The target is acylphosphatase from Hydrogenothermaceae.

Target sequence: MQLHIIFAGRVQGVGFRKFVKKVANQMNVRGFVRNLPDGTVEVLAEADEETLKNFFQAIENGPPLASVNGIRYEFLEKEGGFDEFKIEY

Starting nanobody, numbered sequentially along the chain: DVQLVESGGGLVQPGGSLRLSCAASGFTVRTYGMGWFRQAPGKEREFIGAILPNDDNPFYAVSVKGRFTISRDNSKNTLYLQMNSLRPEDTAVYYCAAGEGYSILEEGYQYWGQGTLVTVSS

Predicted structure:
């Protein structure tokens, strides 16, 4: 299963991507995180559904310097596609 | 002449539901960024959620994700906020806002309604 998230707010330049990668590695979540040109942060995560729900809860407020104002997200019934969690540029 | 008029507020029990409406005039709701904010007594105004121009996938504050749903009805030129699983801490005046940009931040909205009161209490 995949989870697609867009974080909006003060989310770039605050260590958000490194924070997400650290949590993903701790929880064995695959996928990527990247900054988007509109100032948001995109996460695509792949794991079982229970792991994805716990992962989402762990990252939803971002790192200490971030201020997450809004989140959009979608659970996707997809499998395969990622072997690790990477920061994408 | 742009106007936003909120309605649907009232008294509701914890665990209950309400649907707020924001009737818009002077612009087309589909082509504007629109959002919901709330302000409880003695607190700063809080972002609830927003929908971007020509987009059907809203953003939500962490505090309301999974409980609140934003939608538009273009035929009625109206924005909705469906509130489910209401809690006493959801008690506030709820405001509708609109702006031409793609920001969901409060400063990105040029037009505001006068608000509708929601009270969640037993």
């Amino acid at each position: 299963m995949q989870l697609h998230i867009i974080f909006a707010g003060r989310v770039q330049g605050v260590g958000f991507r490194k924070f997400v990668k650290k949590v993903a590695n701790q929880m064995n979540v695959r996928g990527f995180v990247r900054n988007l040109p509109d100032g948001t942060v995109e996460v695509l995560a792949e794991a079982d559904e229970e792991t994805l729900k716990n992962f989402f809860q762990a990252i939803e407020n971002g790192p200490p310097l971030a201020s997450v104002n809004g989140i959009r997200y979608e659970f996707l019934e997809k499998e395969g596609g990622f072997d690790e969690f990477k920061i994408e540029y | 002449d742009v106007q936003l008029v909120e309605s649907g507020g009232g008294l509701v029990q914890p665990g209950g539901s309400l649907r707020l409406s924001c009737a818009a005039s002077g612009f087309t709701v589909r082509t504007y960024g629109m959002g919901w904010f709330r302000q409880a007594p003695g607190k700063e105004r809080e972002f609830i959620g927003a929908i971007l121009p020509n987009d059907d996938n809203p953003f939500y504050a962490v505090s309301v994700k999974g409980r609140f749903t934003i939608s538009r009805d273009n035929s009625k030129n109206t924005l909705y906020l469906q509130m489910n699983s209401l809690r006493p801490e959801d008690t506030a005046v709820y405001y509708c806002a609109a702006g031409e940009g793609y920001s969901i931040l409060e400063e990105g909205y040029q037009y505001w309604g006068q608000g509708t009161l929601v009270t969640v209490s037993s």

All structures and mutational effects described here come from computation, and none has been measured experimentally.

## Mutant 1

Four mutations in the nanobody's CDR2 come together: Leu52 to Phe, Asp55 to Arg, Pro58 to Ile and Phe59 to Trp. The mutant comes out far behind the starting design in the prediction, with no reliable binding pose. Asp55 originally forms a salt bridge with target Arg72, so an arginine may turn attraction into repulsion, but the four effects cannot be separated here. The starting design remains the current lead.

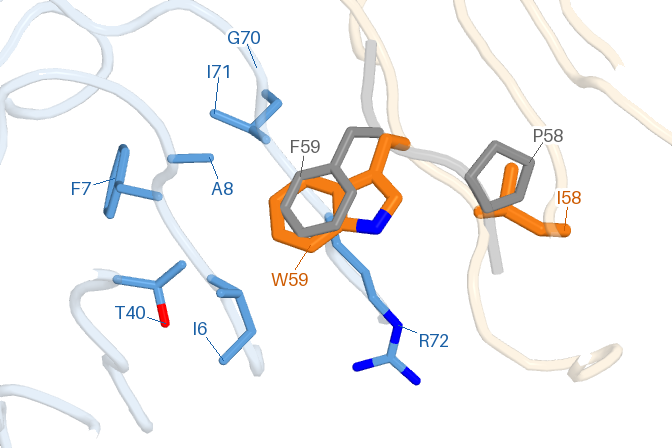
Phe59 to Trp and Pro58 to Ile near target Ile6, Ala8, Ile71 and Arg72, with old side chains gray, new ones orange and target residues blue. These views use one predicted model apiece and draw its polar contacts as dashes; some don't hold up in repeat predictions, and the text doesn't count them.

## Mutant 2

With Asp55 to Glu, Asn57 to Thr, Phe59 to Pro and Leu105 to Lys, the modelled interface deteriorates sharply and the binder cannot be placed with confidence. In the current lead, Phe59 lies against target Ile6, Ala8, Gly70, Ile71 and Arg72, all in strands. Proline could uncover this patch and disturb the neighboring main-chain hydrogen bond between binder Tyr60 and target Ile71, although the other mutations may contribute. None is kept.

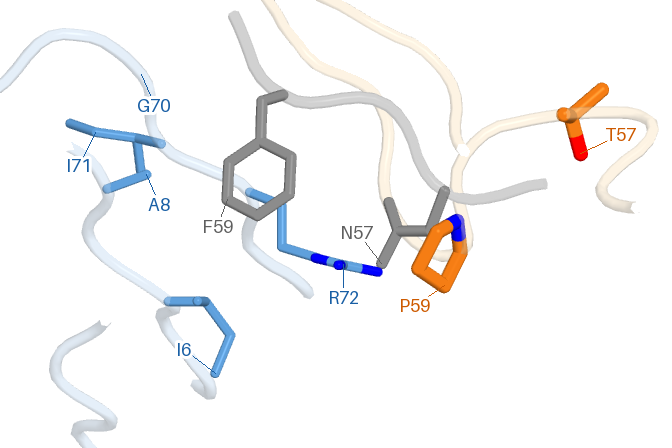
Phe59 to Pro and Asn57 to Thr, laid onto the earlier pose beside target Ile6, Ala8, Ile71 and Arg72.

## Mutant 3

Phe59 to Val alone is predicted to be strongly deleterious and is dropped. No dependable pose emerges. Valine is still hydrophobic, but its short, branched side chain probably cannot cover the target strands as the aromatic ring does.

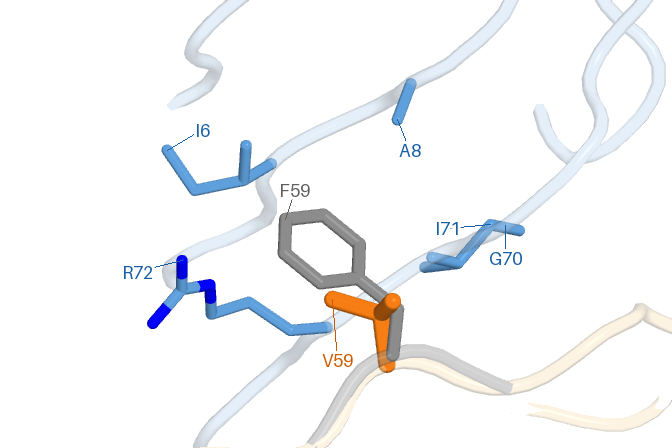
Phe59 to Val, laid onto the earlier pose with target Ile6, Ala8, Gly70, Ile71 and Arg72.

## Mutant 4

Ile104 to Tyr, in CDR3, is predicted to be neutral. Isoleucine touches target Ala8, whereas tyrosine rests against target Gly9 and Asn69. In the binder framework, Val62 gains contact with target Val68, and Lys65 with target Glu60 and Ile71, while binder Phe47 loses target Asn69. The rearrangement brings no clear advantage, so the current lead stays.

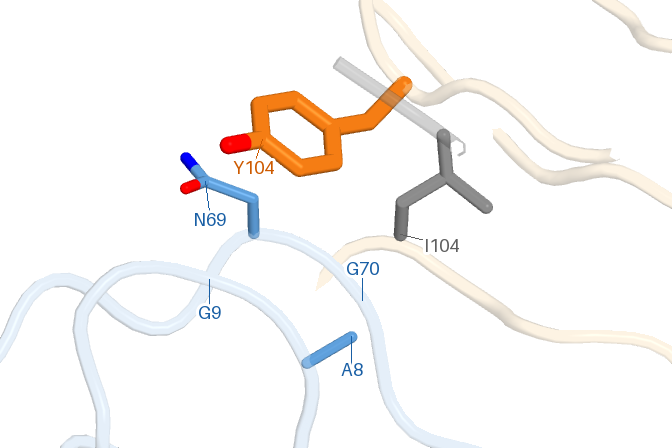
Ile104 to Tyr beside target Ala8, Gly9, Asn69 and Gly70.

## Mutant 5

Leu105 to Val comes out about level in the prediction and is not kept. This CDR3 leucine only grazes target Asn69, and valine makes no lasting contact, while binder Lys65 gains packing against target Glu60. There seems to be little to lose by shortening this side chain.

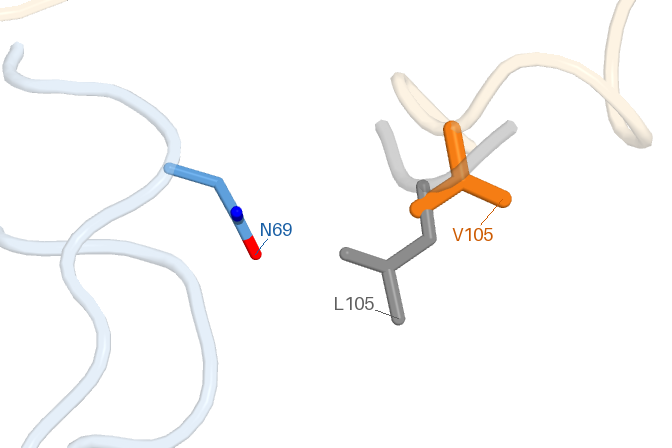
Leu105 to Val near target Asn69.

## Mutant 6

Leu52 to Phe, now on its own, is disfavored by the calculation. Leucine makes only marginal contact with target Arg72, yet the mutant has no trustworthy pose. The contacts do not explain this, though a bulkier ring might disturb the shape of CDR2. Leu52 stays.

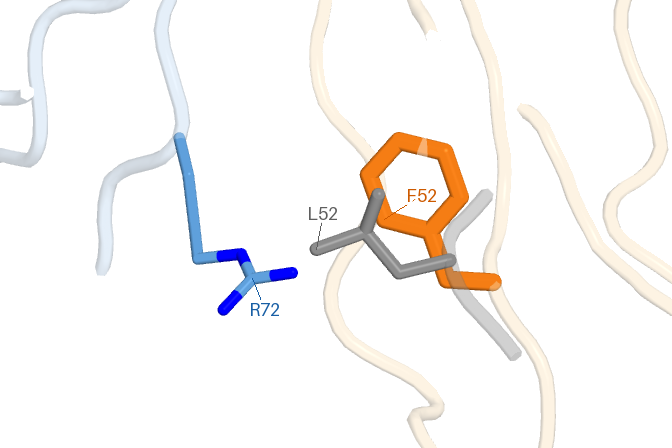
Leu52 to Phe near target Arg72.

## Mutant 7

Combining Asp55 to Ile, Asn57 to Asp, Pro58 to Ser and Phe59 to Leu puts the design far behind in the prediction, and the set is discarded. The pose is uncertain. Isoleucine cannot keep the salt bridge to target Arg72, and leucine lacks the flat ring that covers the target strands. Either loss could matter, but neither is isolated.

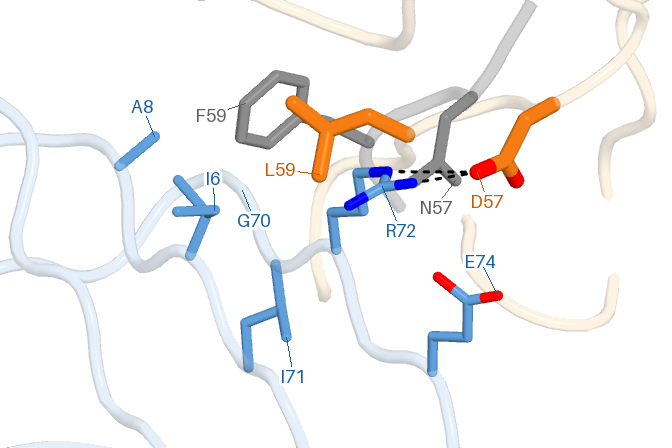
Phe59 to Leu and Asn57 to Asp with target Ile6, Ala8, Ile71, Arg72 and Glu74.

## Mutant 8

With Phe59 to Trp alone, the modelled interface improves, and this mutant becomes the current lead. Tryptophan meets the same target residues as phenylalanine: Ile6, Ala8, Gly70, Ile71 and Arg72. Its broader ring plausibly makes fuller use of the room over the small alanine and glycine.

Binder Val62 also gains target Val68, binder Lys65 settles against target Glu60 and Ile71, and binder Phe47 loses target Asn69. These shifts occur in neutral mutant 4 as well, which points to the ring itself as the source of the gain. The setback in mutant 1 therefore probably arises from its other mutations or their combination.

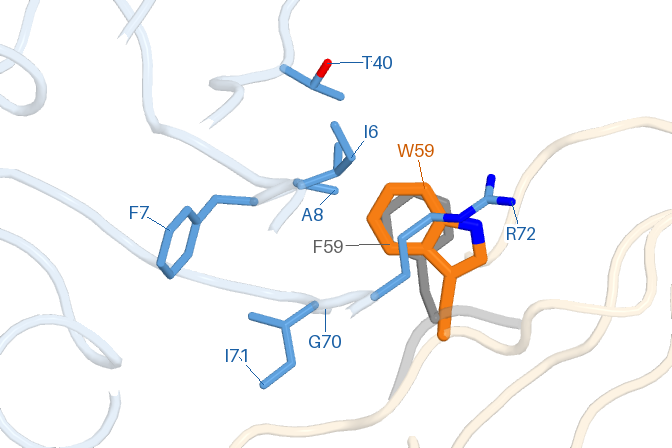
Phe59 to Trp among target Ile6, Phe7, Ala8, Thr40, Gly70, Ile71 and Arg72.

## Mutant 9

Asn57 to Glu is predicted to be deleterious relative to the new lead and is dropped. Glutamate keeps asparagine's packing against target Arg72 and adds a salt bridge to it, but also comes close to target Glu74. Repulsion between the carboxylates may outweigh the new bridge, especially as binder Asp55 already pairs with that arginine.

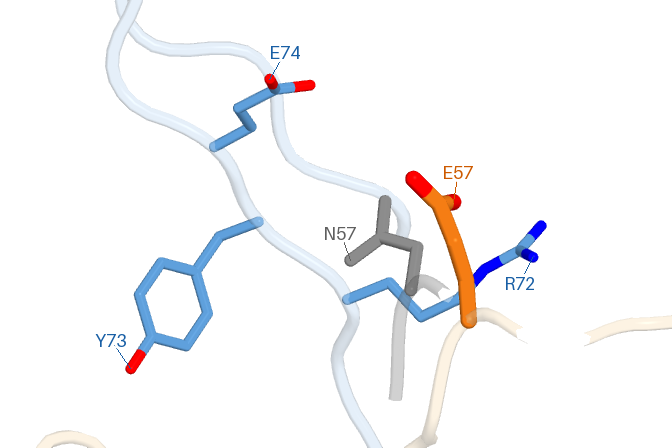
Asn57 to Glu beside target Arg72, Tyr73 and Glu74.

## Mutant 10

Asn57 to Leu is favored by the calculation and joins Trp59 in the current lead. Where asparagine rests only against target Arg72, leucine extends along Arg72, Tyr73 and Glu74. It also makes a backbone hydrogen bond to target Arg72, while the one from binder Gly66 to target Tyr73 disappears. Long charged side chains have nonpolar stems, and leucine can probably lie against these without bringing a conflicting charge.

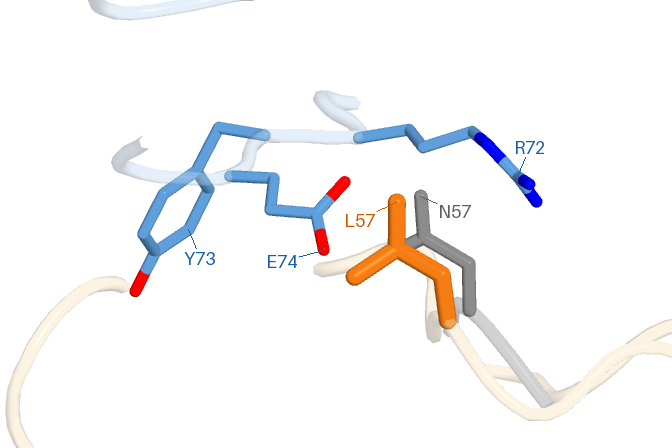
Asn57 to Leu beside target Arg72, Tyr73 and Glu74.

## Mutant 11

Thr31 to Asp, Asp55 to Glu, Glu100 to Arg and Tyr109 to Phe together come out ahead in the prediction, and all four are carried forward. Binder positions 31 in CDR1 and 100 and 109 in CDR3 have no persistent target contact before or after. Glu55 preserves the salt bridge to target Arg72, perhaps with a more comfortable reach.

Binder Gly66 regains its backbone hydrogen bond to target Tyr73, while binder Leu57 loses its contact with that tyrosine and its hydrogen bond to target Arg72. These exchanges do not clearly explain the gain, and no single mutation can be credited.

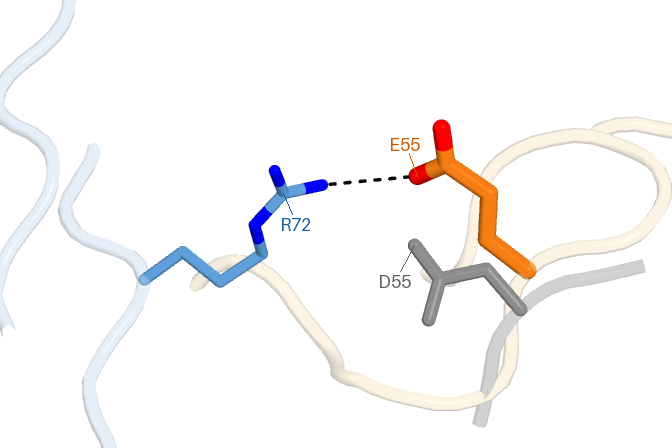
Asp55 to Glu next to target Arg72.

## Mutant 12

On changing Glu55 to Ser, the modelled interface deteriorates. Short, uncharged serine scarcely reaches target Arg72, and binder Lys65 also loses its packing against target Glu60. The missing salt bridge at position 55 is the likely cause, and the current lead keeps its glutamate.

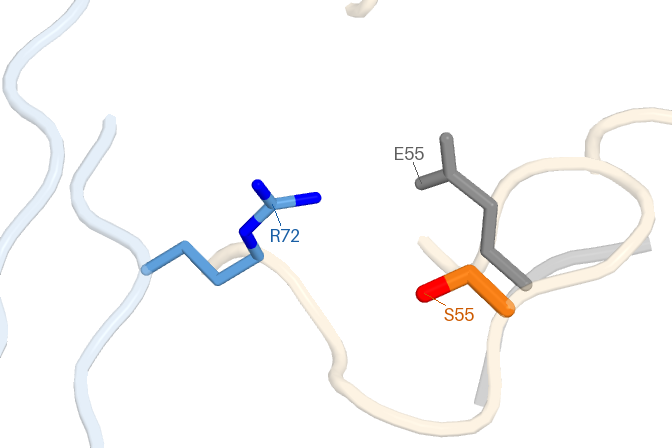
Glu55 to Ser next to target Arg72.

## Mutant 13

The calculation is essentially indifferent to Val29 to Ile, which is not adopted. Neither side chain at this CDR1 position engages the target consistently, as fits a conservative change away from the interface.

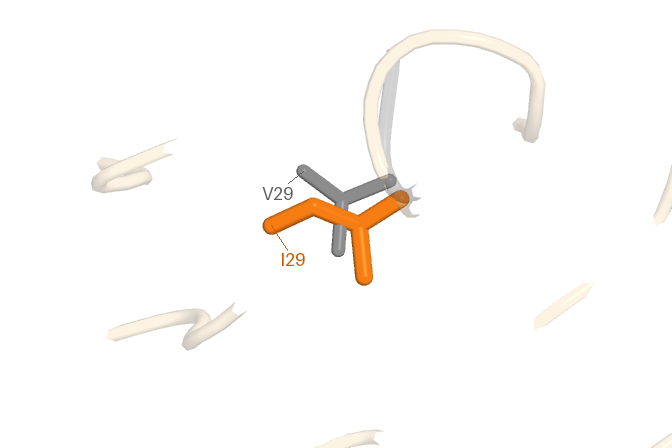
Val29 to Ile, with no target residue close enough to be drawn.

## Mutant 14

Pro58 to Leu, Trp59 to Met, Ile104 to Val and Leu105 to Gly are strongly disfavored as a set, leaving the current lead unchanged. No convincing pose is found. Of the replaced residues, only Trp59 has substantial target contact, so exchanging its rigid ring for a flexible chain is a plausible cause. Altered loop shapes could also contribute.

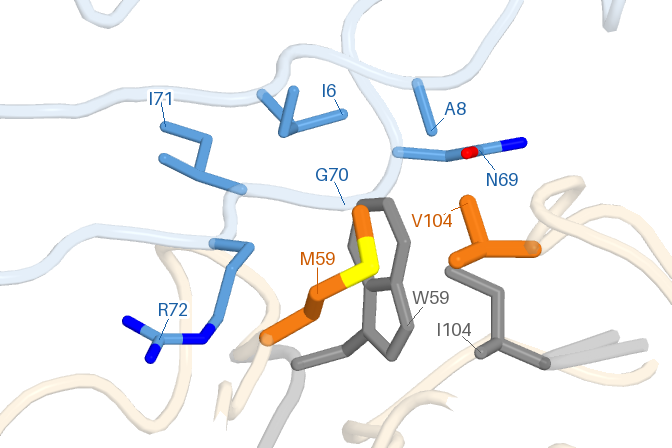
Trp59 to Met and Ile104 to Val with target Ile6, Ala8 and Asn69 through Arg72.

## Mutant 15

Pro58 to Lys falls far behind in the prediction and is rejected. Proline only brushes target Ile71 and Arg72, so lost contacts hardly explain why the mutant cannot be placed reliably. Its ring may hold the backbone in a shape that presents binder Leu57 and Trp59, or lysine's positive charge may be unwelcome near target Arg72.

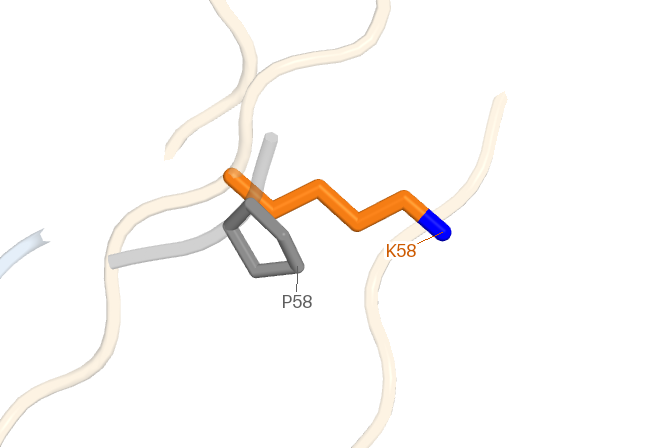
Pro58 to Lys, with no target residue near enough to be shown.

## Mutant 16

The combination of Leu57 to Tyr, Pro58 to Asn, Trp59 to Tyr and Ile104 to Val is predicted to be highly deleterious and is not kept. The pose is unresolved. Position 59 remains aromatic, but its ring shrinks just as the adjacent proline and the leucine lying on target Arg72 and Glu74 are replaced. Tyrosine at 59 cannot be judged separately.

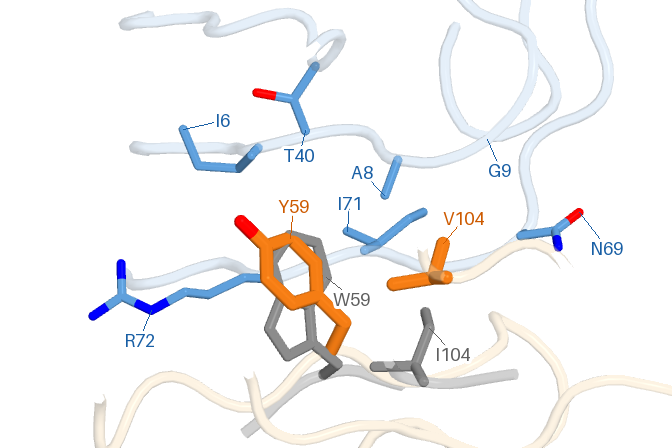
Trp59 to Tyr and Ile104 to Val near target Ile6, Ala8, Asn69, Ile71 and Arg72.

## Mutant 17

With Trp59 to Glu, the modelled interface deteriorates severely, and the current lead stands. There is no credible pose to inspect. Glutamate presumably both gives up the ring's coverage and brings a charge, costly to bury, to the largely nonpolar patch around target Ile6 and Ala8.

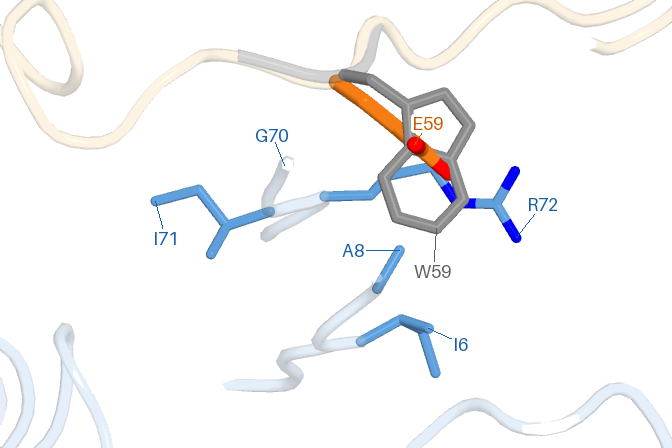
Trp59 to Glu, laid onto the earlier pose with target Ile6, Ala8, Gly70, Ile71 and Arg72.

## Mutant 18

The calculation heavily disfavors Trp59 to Ile, so tryptophan stays. The binder's placement is again uncertain. As with valine in mutant 3, hydrophobicity alone seems insufficient, and the target patch appears to need a broad, flat side chain.

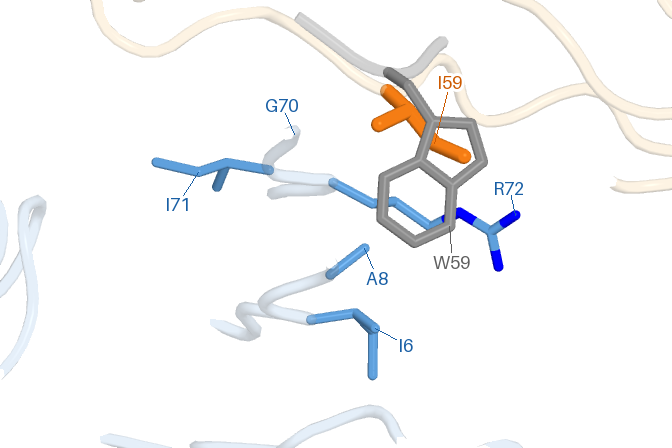
Trp59 to Ile with target Ile6, Ala8, Gly70, Ile71 and Arg72.

## Mutant 19

Leu57 to Asp comes out behind in the prediction and is dropped. Aspartate still touches target Arg72 and gains a backbone hydrogen bond to it, but leucine's contact with target Glu74 is gone. Together with mutant 9, this suggests that an acid is poorly suited to a position so near that glutamate.

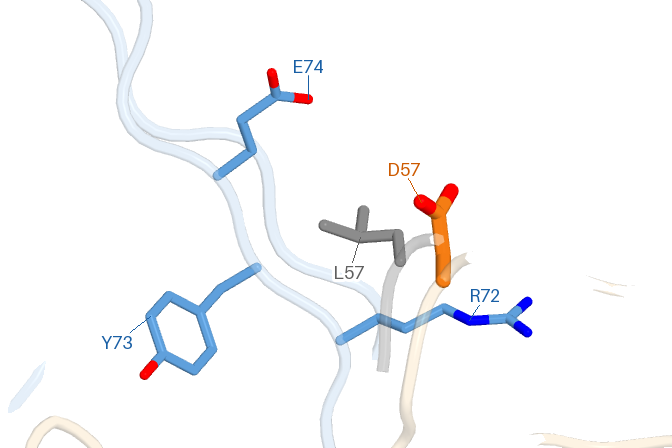
Leu57 to Asp beside target Arg72, Tyr73 and Glu74.

## What the predictions favor

The best design overall is mutant 11, which comes out far ahead of the start in the prediction. It carries Thr31 to Asp, Asp55 to Glu, Asn57 to Leu, Phe59 to Trp, Glu100 to Arg and Tyr109 to Phe.

Final sequence: DVQLVESGGGLVQPGGSLRLSCAASGFTVRDYGMGWFRQAPGKEREFIGAILPNEDLPWYAVSVKGRFTISRDNSKNTLYLQMNSLRPEDTAVYYCAAGRGYSILEEGFQYWGQGTLVTVSS

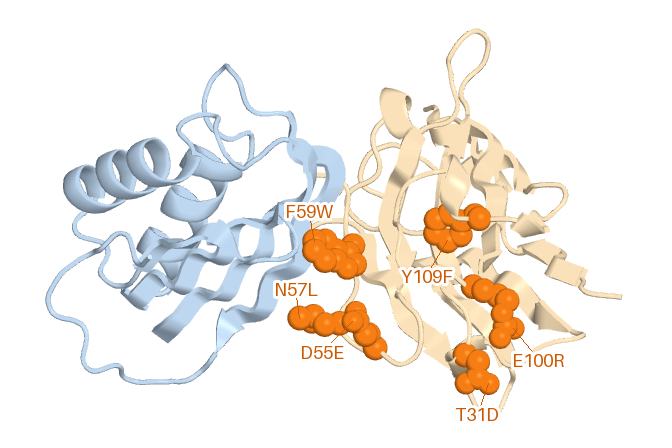
The whole final complex, with the target pale blue, the binder pale orange and side chains that differ from the start shown as orange spheres.

The final interface is modelled with confidence and is carried by CDR2 and the framework that follows it. Binder Tyr60 and Gly66 make backbone hydrogen bonds to target Ile71 and Tyr73, respectively. Binder Val62 sits against target Glu60, Val68 and Ile71, while binder Lys65 forms a salt bridge with target Glu60 and also lies against target Phe56, Ile71 and Tyr73. None of these framework residues is mutated, so their preferences remain untested.

Against this target, the predictions favor a large aromatic at binder position 59, with tryptophan the best of those tried, covering the strand surface around target Ile6, Ala8 and Gly70. They favor an acid at binder position 55 to pair with target Arg72, and a nonpolar leucine at 57 to lie along target Arg72 and Glu74. They also favor keeping binder Pro58 and Leu52 despite their slight contact, whereas the single mutations tried at 29, 104 and 105 make little difference.

The changes to avoid in the binder, according to the calculation, are a branched aliphatic or acidic residue at 59, an acid at 57, loss of the acid at 55, lysine at 58 and phenylalanine at 52.